User: The target is a bacterial YdhG-like domain-containing protein, or possibly one domain of it.

Target sequence: MAKVQKPTDIDAYISQFHSDVQAVLREVREAIHRAAPEAEETISYQMPAFRQHGILFYFAAWKGHIGLYPPISGDKAIEKAIARYAGPKGNLQFPLDEPMPLDLIERIVRLRVKQDAEKASAKWNKKAEHSRKPRTSRSSRNPFGIARTGG

Starting minibinder, 90 residues: SKKDKFIEEVASIFSEIIDKIEALGGYEKEVKGFRDMLDKAHKNRDAKGLDKLMQELTKFLNEKGLPELEEELINVRMAYAEDMEDFINN

Predicted starting complex, target first:
């Protein structure tokens, strides 16, 4: 039984895998950086993650696929494009025995960056409304602690 | 209530994962610890306790090299993350 080291950063995480899986992980990591150049790398729950205002997403290598979490919503074109990769409960599985869809992954990342920024901006505007003139926004926000700071 | 349904669903899923760990054999002490945590969180309707158990299970499955179960648990975590956050704070 092989013992798995507890990685402290994404380099350490990647180093645990066979060289062909390492290459795929590096491609995905590079695509993420292209789409989110301001995102900070981190490890959470022993998985690679990226954050800006909050957690954008997690990704991990499994036996036959790269997993990407959490489920993606809020853009119908992207939702349609990712449907074939949807696994249990809507989390994404990108097969290792197929070309990695790097352009689609970049689109997903850009959507998450936009959603993260919108949530952060909405939180600030709610605070400003209590101290200044009212603005019309009735959007309800879910305080999700894994990927977002909440109220 | 919504919280009670959430507690029951998550507790049932964790019980199934713990049962799968037990079936592997050789983890009897760890299984007992996980079951004790689950029973306590379930009895007390403690969403924070379930979240702590989630973290401990994830750490264990990763450390022991059980990636299929670890992935199963992560899928559950991500599907219920919004409800978990709501009920930890409520």
């Amino acid at each position: 039984m092989a013992k798995v080291q507890k990685p402290t950063d994404i380099d350490a995480y990647i180093s645990q895998f066979h060289s062909d899986v390492q290459a795929v992980l590096r491609e995905v990591r590079e695509a993420i950086h292209r789409a989110a150049p301001e995102a900070e790398e981190t490890i959470s729950y022993q998985m690679p993650a990226f954050r800006q205002h909050g957690i954008l997403f997690y990704f991990a290598a499994w036996k036959g696929h790269i997993g990407l979490y959490p489920p993606i919503s809020g853009d119908k074109a992207i939702e349609k494009a990712i449907a074939r990769y949807a696994g249990p409960k809507g989390n994404l599985q990108f097969p290792l025995d197929e070309p990695m869809p790097l352009d689609l992954i970049e689109r997903i990342v850009r959507l998450r960056v936009k959603q993260d920024a919108e949530k952060a901006s909405a939180k600030w505007n709610k605070k400003a409304e209590h101290s200044r003139k009212p603005r019309t926004s009735r959007s309800s926000r879910n305080p999700f602690g894994i990927a977002r700071t909440g109220g | 209530s919504k919280k009670d349904k959430f507690i029951e669903e998550v507790a049932s899923i964790f019980s199934e994962i713990i049962d799968k760990i037990e079936a592997l054999g050789g983890y009897e002490k760890e299984v007992k610890g996980f079951r004790d945590m689950l029973d306590k969180a379930h009895k007390n309707r403690d969403a924070k306790g379930l979240d702590k158990l989630m973290q401990e299970l994830t750490k264990f499955l990763n450390e022991k090299g059980l990636p299929e179960l670890e992935e199963e648990l992560i899928n559950v975590r991500m599907a219920y993350a919004e409800d978990m956050e709501d009920f930890i704070n409520n």

What is the site like?

Reply: It spans strands, loops and helical positions of the target, mixing aromatic and nonpolar residues such as Y45, M47, Y58, W62 and Y69 with polar and basic ones such as K6, H65, N91, R112 and K119. Every structure and outcome here comes from computation, not measurement.

User: Round 1 is E71L, in the binder's helix 4. What happens?

Reply: It is predicted to weaken binding, so the starting design remains the parent sequence, the one each new substitution builds on. Leucine replaces a charged side chain with a nonpolar one, but neither version can be placed reliably on the target, so contacts cannot explain the result.

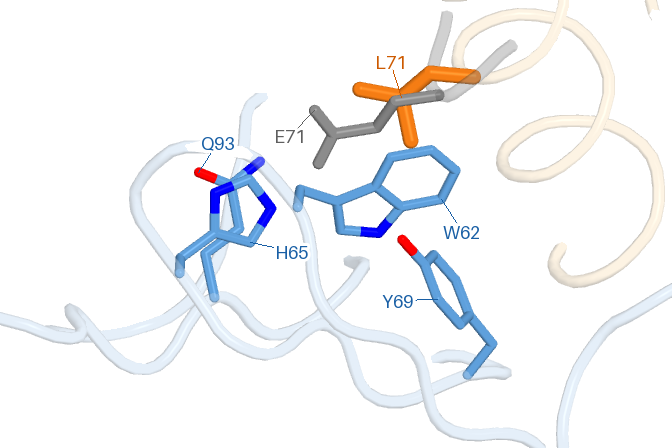
E71L, with the old side chain in gray, the new one in orange, and target residues W62, H65, Y69 and Q93 in blue. Throughout, dashed lines are the polar contacts of just the one model drawn; only those that persist from model to model count as bonds in the text.

User: What about P67M, also in helix 4?

Reply: This substitution is predicted to strengthen binding and joins the parent sequence. The proline version has no dependable placement, whereas M67 rests against the target's W62 and K63. Methionine's flexible, nonpolar side chain plausibly suits the tryptophan ring, and removing proline may also relax the local backbone.

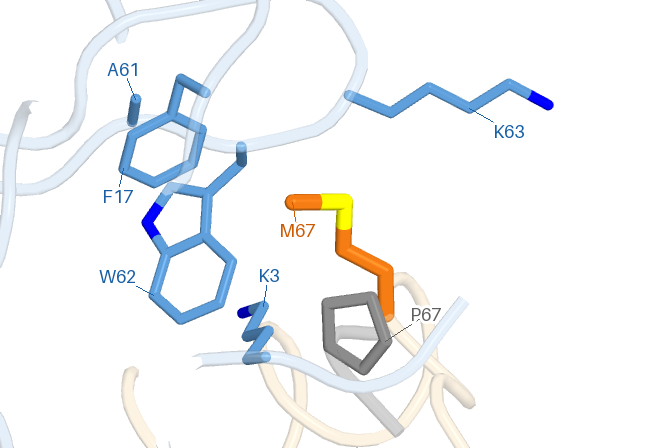
P67M near target residues including A61, W62 and K63.

User: How does E82D, farther along that helix, fare?

Reply: Predicted binding is about the same, and E82 stays. Aspartate keeps the negative charge on a shorter side chain, and neither residue makes a lasting contact with the target in this background.

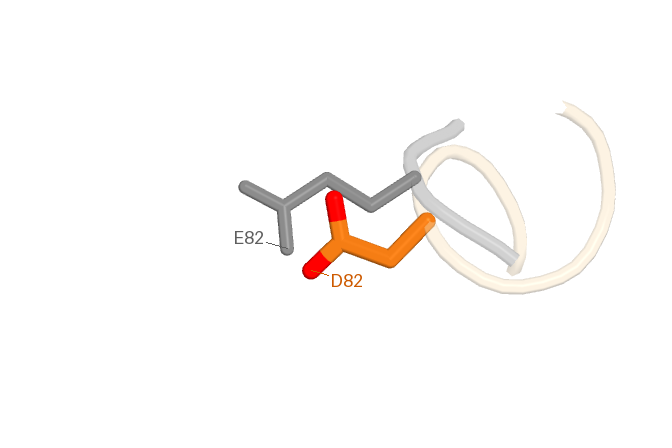
E82D, with no target residue close enough to draw.

User: And N75D, in the same helix?

Reply: It is predicted to leave binding essentially unchanged and is not kept. The binder's N75 has a backbone hydrogen bond with the target's N91, while D75 hydrogen-bonds to the target's Y69 instead. One polar interaction may simply stand in for the other.

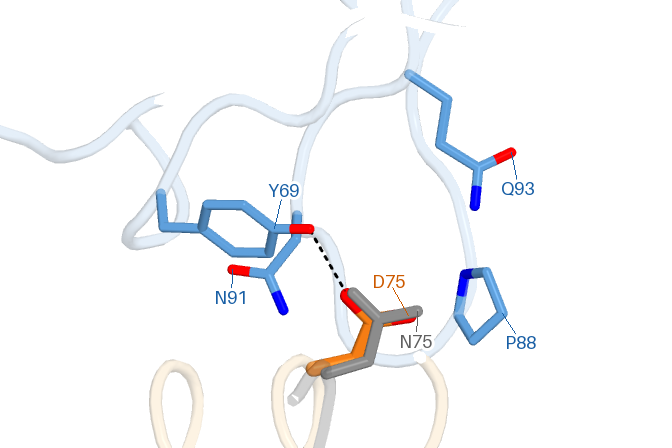
N75D beside target residues Y69, P88, N91 and Q93.

User: Round 5 moves to helix 3 with Q55K. What is the result?

Reply: No real change in binding is predicted, so Q55 remains. Neither glutamine nor lysine engages the target consistently here, leaving the added positive charge without an evident partner.

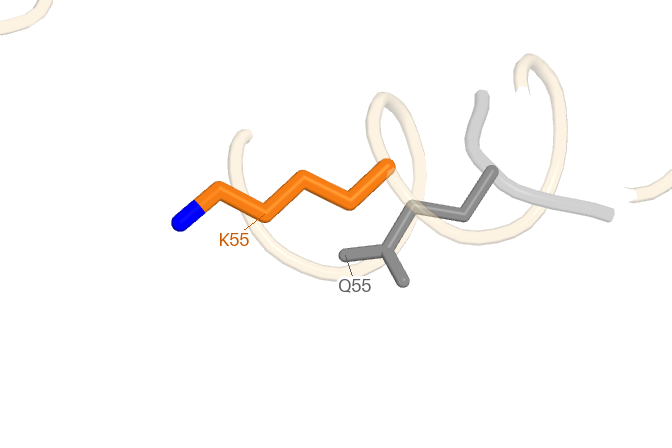
Q55K, with no target residue within drawing range.

User: What does E71K do in helix 4?

Reply: It is predicted to weaken binding greatly and is discarded. In the parent sequence, E71 lies against the target's W62 and H65 and hydrogen-bonds to that histidine. With lysine, the binder no longer has a reliable placement. Glutamate can accept a hydrogen bond and charged lysine cannot, which may account for the loss.

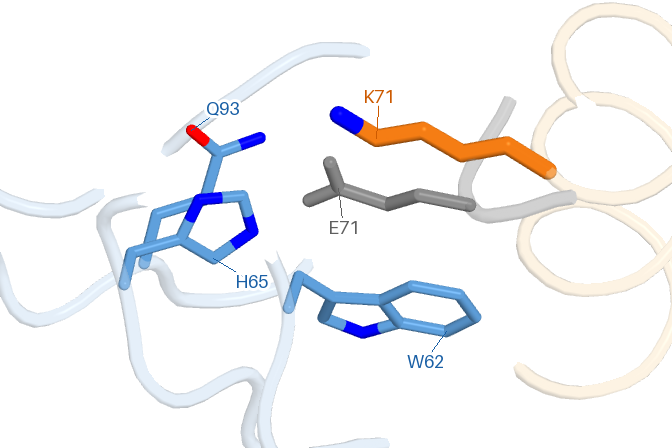
E71K with target residues W62, H65 and Q93.

User: How about E63V in helix 3?

Reply: Modelled binding holds roughly level, and the parent sequence keeps E63. Valine removes a charge and adds a branched, nonpolar group, but neither side chain has a persistent target contact at this stage.

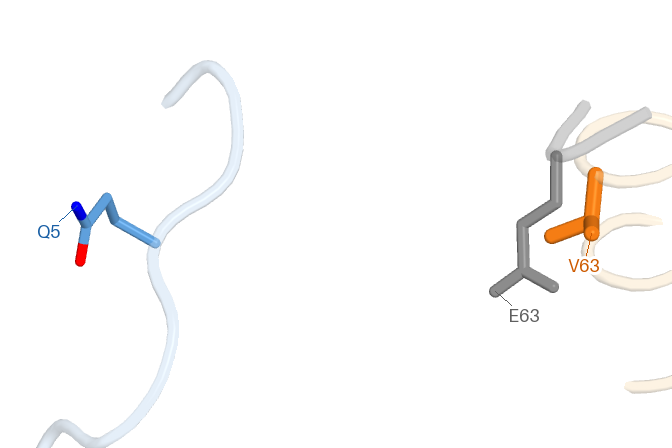
E63V near target residue Q5.

User: What comes of I74Y in helix 4?

Reply: Tyrosine is predicted to weaken binding, so I74 stays. The isoleucine nestles among the target's M47, W62 and Y69, while the tyrosine version cannot be positioned with confidence. That hydrophobic patch probably accommodates a compact aliphatic group more easily than a large ring with a polar tip.

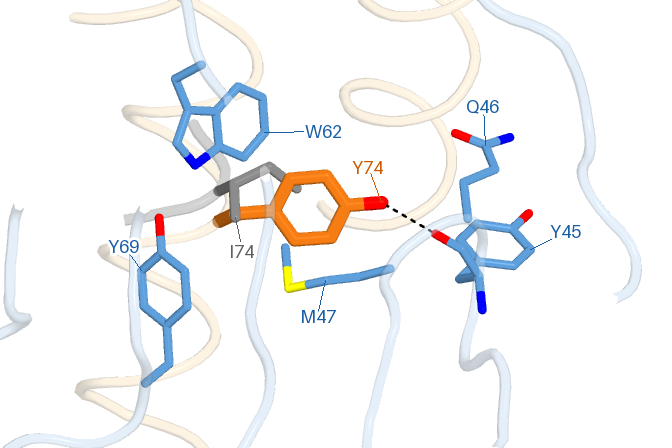
I74Y among target residues Y45, Q46, M47, W62 and Y69.

User: Round 9 is V76S, again in helix 4. How does it compare?

Reply: It is predicted to strengthen binding greatly and enters the parent sequence. Valine and serine both only graze the target's K89, so the local contact does not explain the gain.

Elsewhere, the binder's D51 now meets target Y45, its A81 meets target P70, and its E85 forms a salt bridge with target K119, while its E71 stops packing against target H65. The smaller, polar serine may let the helices settle differently on the site.

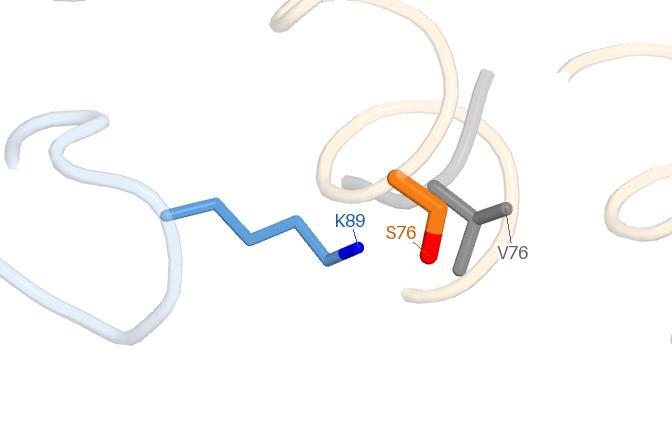
V76S next to target residue K89.

User: What happens with E71R in that helix?

Reply: Binding is predicted to weaken sharply, and E71 is retained. Arginine still leans on the target's W62, but glutamate's hydrogen bond to target H65 disappears. The binder's E85 also loses its salt bridge to target K119, though its M78 gains contact with target M47. Since leucine, lysine and arginine all fall short, this position seems to call for an acidic hydrogen-bond acceptor.

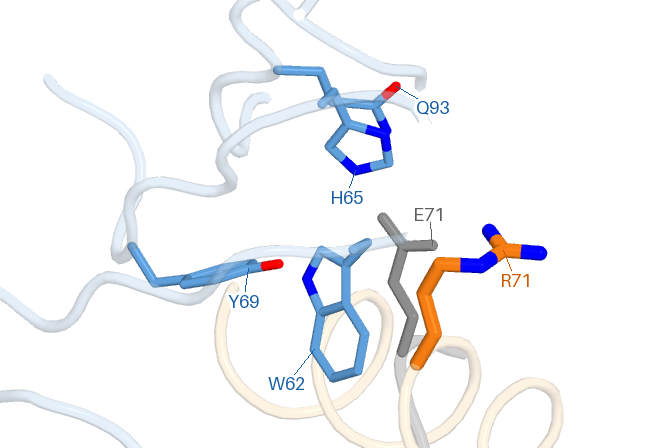
E71R with target residues W62, H65, Y69 and Q93.

User: And M54L in helix 3?

Reply: This is predicted to weaken binding greatly, so M54 stays. Both residues touch the target's Y45, but with leucine the binder's A81 leaves target P70, and its E85 and D86 lose their salt bridges to target K119. Branched leucine may fit differently from flexible methionine and shift helix 4. Even a conservative substitution can affect distant contacts.

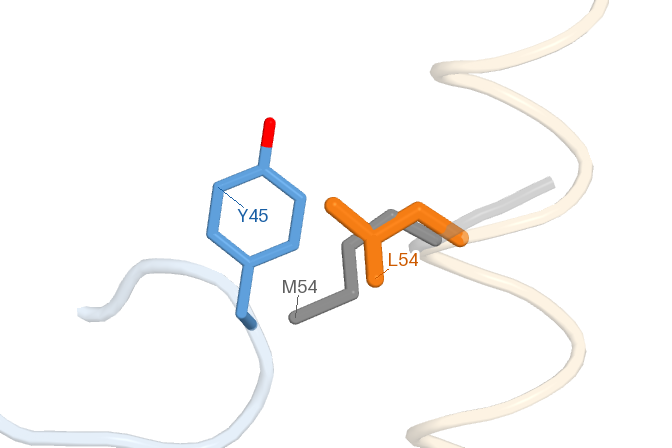
M54L beside target residue Y45.

User: Round 12 tries N75D in helix 4 on the current parent sequence. What is the outcome?

Reply: Predicted binding is again about level, and N75 stays. Aspartate keeps the backbone hydrogen bond with target N91, exchanges a hydrogen bond to target Y69 for one to N91, and rests against target K89 instead of N91. The salt bridge from binder E85 to target K119 is also lost. The changes appear to balance out.

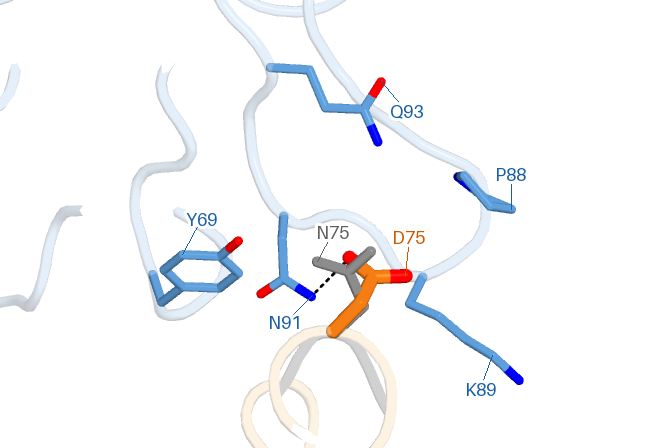
N75D with target residues Y69, P88, K89, N91 and Q93.

User: What about H42Y, over in helix 2?

Reply: It is expected to make little difference to binding and is not carried forward. Neither ring has a stable contact with the target. The binder's E85 again loses its bridge to target K119, which suggests that this bridge alone does not explain the large effects in earlier rounds.

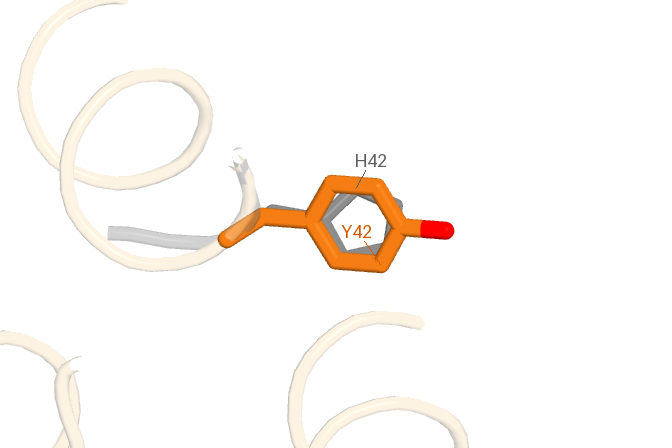
H42Y, with no target residue near enough to show.

User: How does E82D in helix 4 fare in this background?

Reply: This time it is predicted to strengthen binding, and it becomes part of the parent sequence. E82 only brushes the target's R112, whereas D82 forms a salt bridge with it. The binder's M78 also gains contact with target M47, while its E85 gives up the bridge to target K119.

The shorter side chain may present its carboxylate at a better angle to the arginine. The same substitution is neutral before V76S, so its benefit appears to depend on that change.

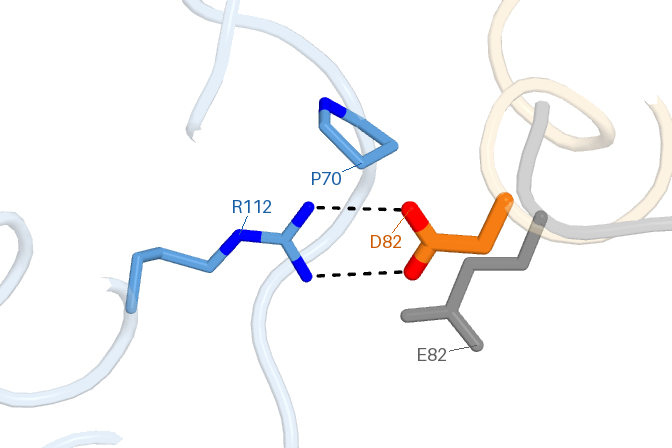
E82D near target residues P70 and R112.

User: What does E70M do, earlier in that helix?

Reply: Computed binding stays about where it is, so E70 remains. Both side chains lie against the target's W62, and methionine also reaches its Q46. Hydrogen bonds appear from binder N62 to target Q46 and from binder N75 to target Y69, but binder M67 loses W62. That loss may offset the gains.

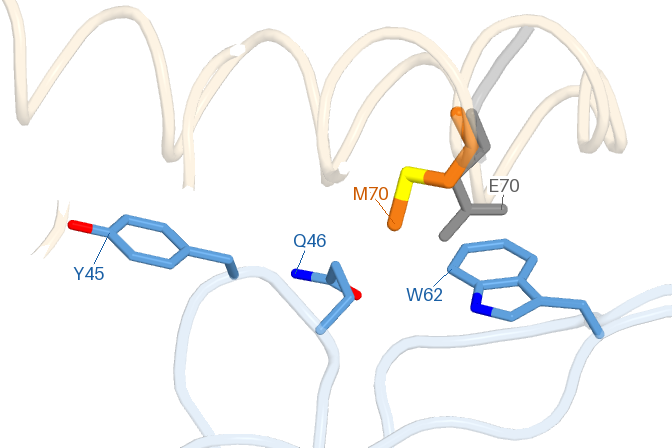
E70M with target residues Y45, Q46 and W62.

User: And K59Q in helix 3?

Reply: It is predicted to leave binding much the same and is not adopted. The binder's K59 sits against the target's K6, bringing positive charges together. Glutamine removes that pairing but only skims target K6 and Q46, so reduced repulsion may be cancelled by reduced packing.

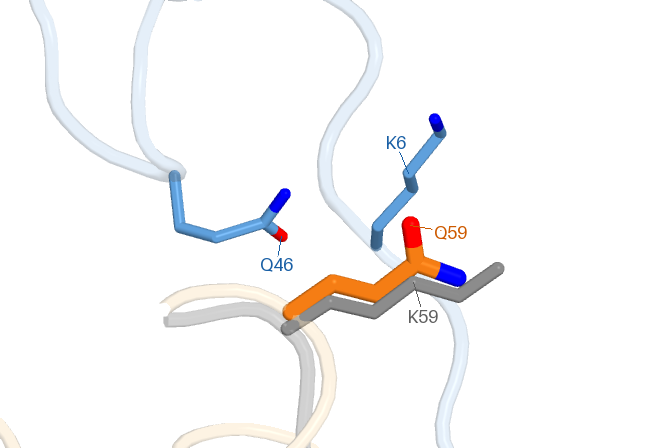
K59Q beside target residues K6 and Q46.

User: What is the effect of D51I, also in helix 3?

Reply: Isoleucine is predicted to weaken binding severely, and D51 stays. Aspartate both packs against and hydrogen-bonds to the target's Y45, while isoleucine hardly reaches it. The binder's T58 and M78 also lose contact with Y45, and its R77 trades a hydrogen bond to that tyrosine for packing. D51 may therefore hold Y45 where both helices can engage it.

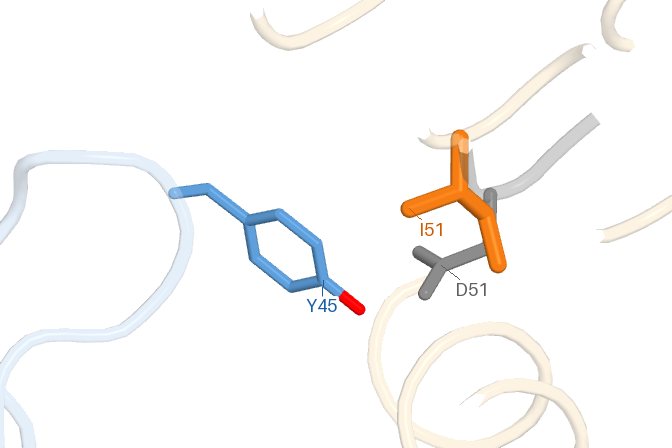
D51I next to target residue Y45.

User: Which design comes out best overall?

Reply: The one carrying P67M+V76S+E82D. Together these substitutions are predicted to strengthen binding greatly over the start, and the interface is modelled with confidence.

Final sequence: SKKDKFIEEVASIFSEIIDKIEALGGYEKEVKGFRDMLDKAHKNRDAKGLDKLMQELTKFLNEKGLMELEEELINSRMAYADDMEDFINN

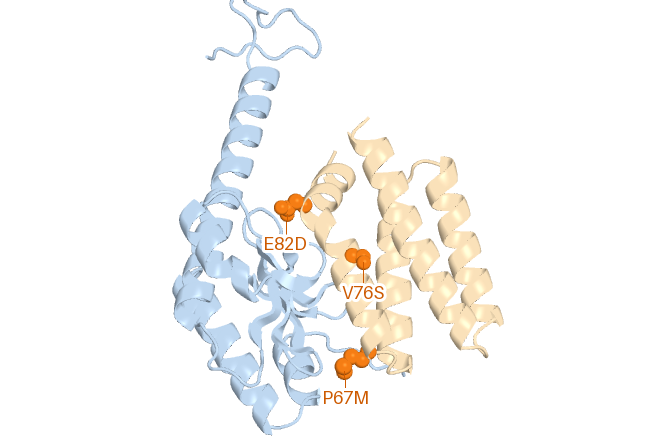
The whole final complex, with the target in pale blue, the binder in pale orange, and the side chains of P67M+V76S+E82D as orange spheres.

User: What does this target want from a binder?

Reply: The predictions favor an interface carried by helices 3 and 4. Around the target's Y45, they favor a hydrogen-bonding D51 and a flexible M54, supported by the binder's T58 and R77. Across the target's M47, W62 and Y69, they favor nonpolar binder side chains: M67, a compact I74 and M78, although M78 is never varied.

Acidic binder residues appear to suit the target's histidine and basic residues, with E71 meeting H65, D82 meeting R112 and D86 meeting K119. A small, polar S76 is favored, apparently indirectly. Binder positions 59, 70 and 75 tolerate the alternatives tried. So do 55 and 63 early on, but in the final model they contact target Y45 and K6 respectively, so that tolerance may not carry over.

The predictions argue against proline at binder position 67, valine at 76, leucine or a positive charge at 71, a bulky tyrosine at 74, leucine at 54 and a nonpolar isoleucine at 51.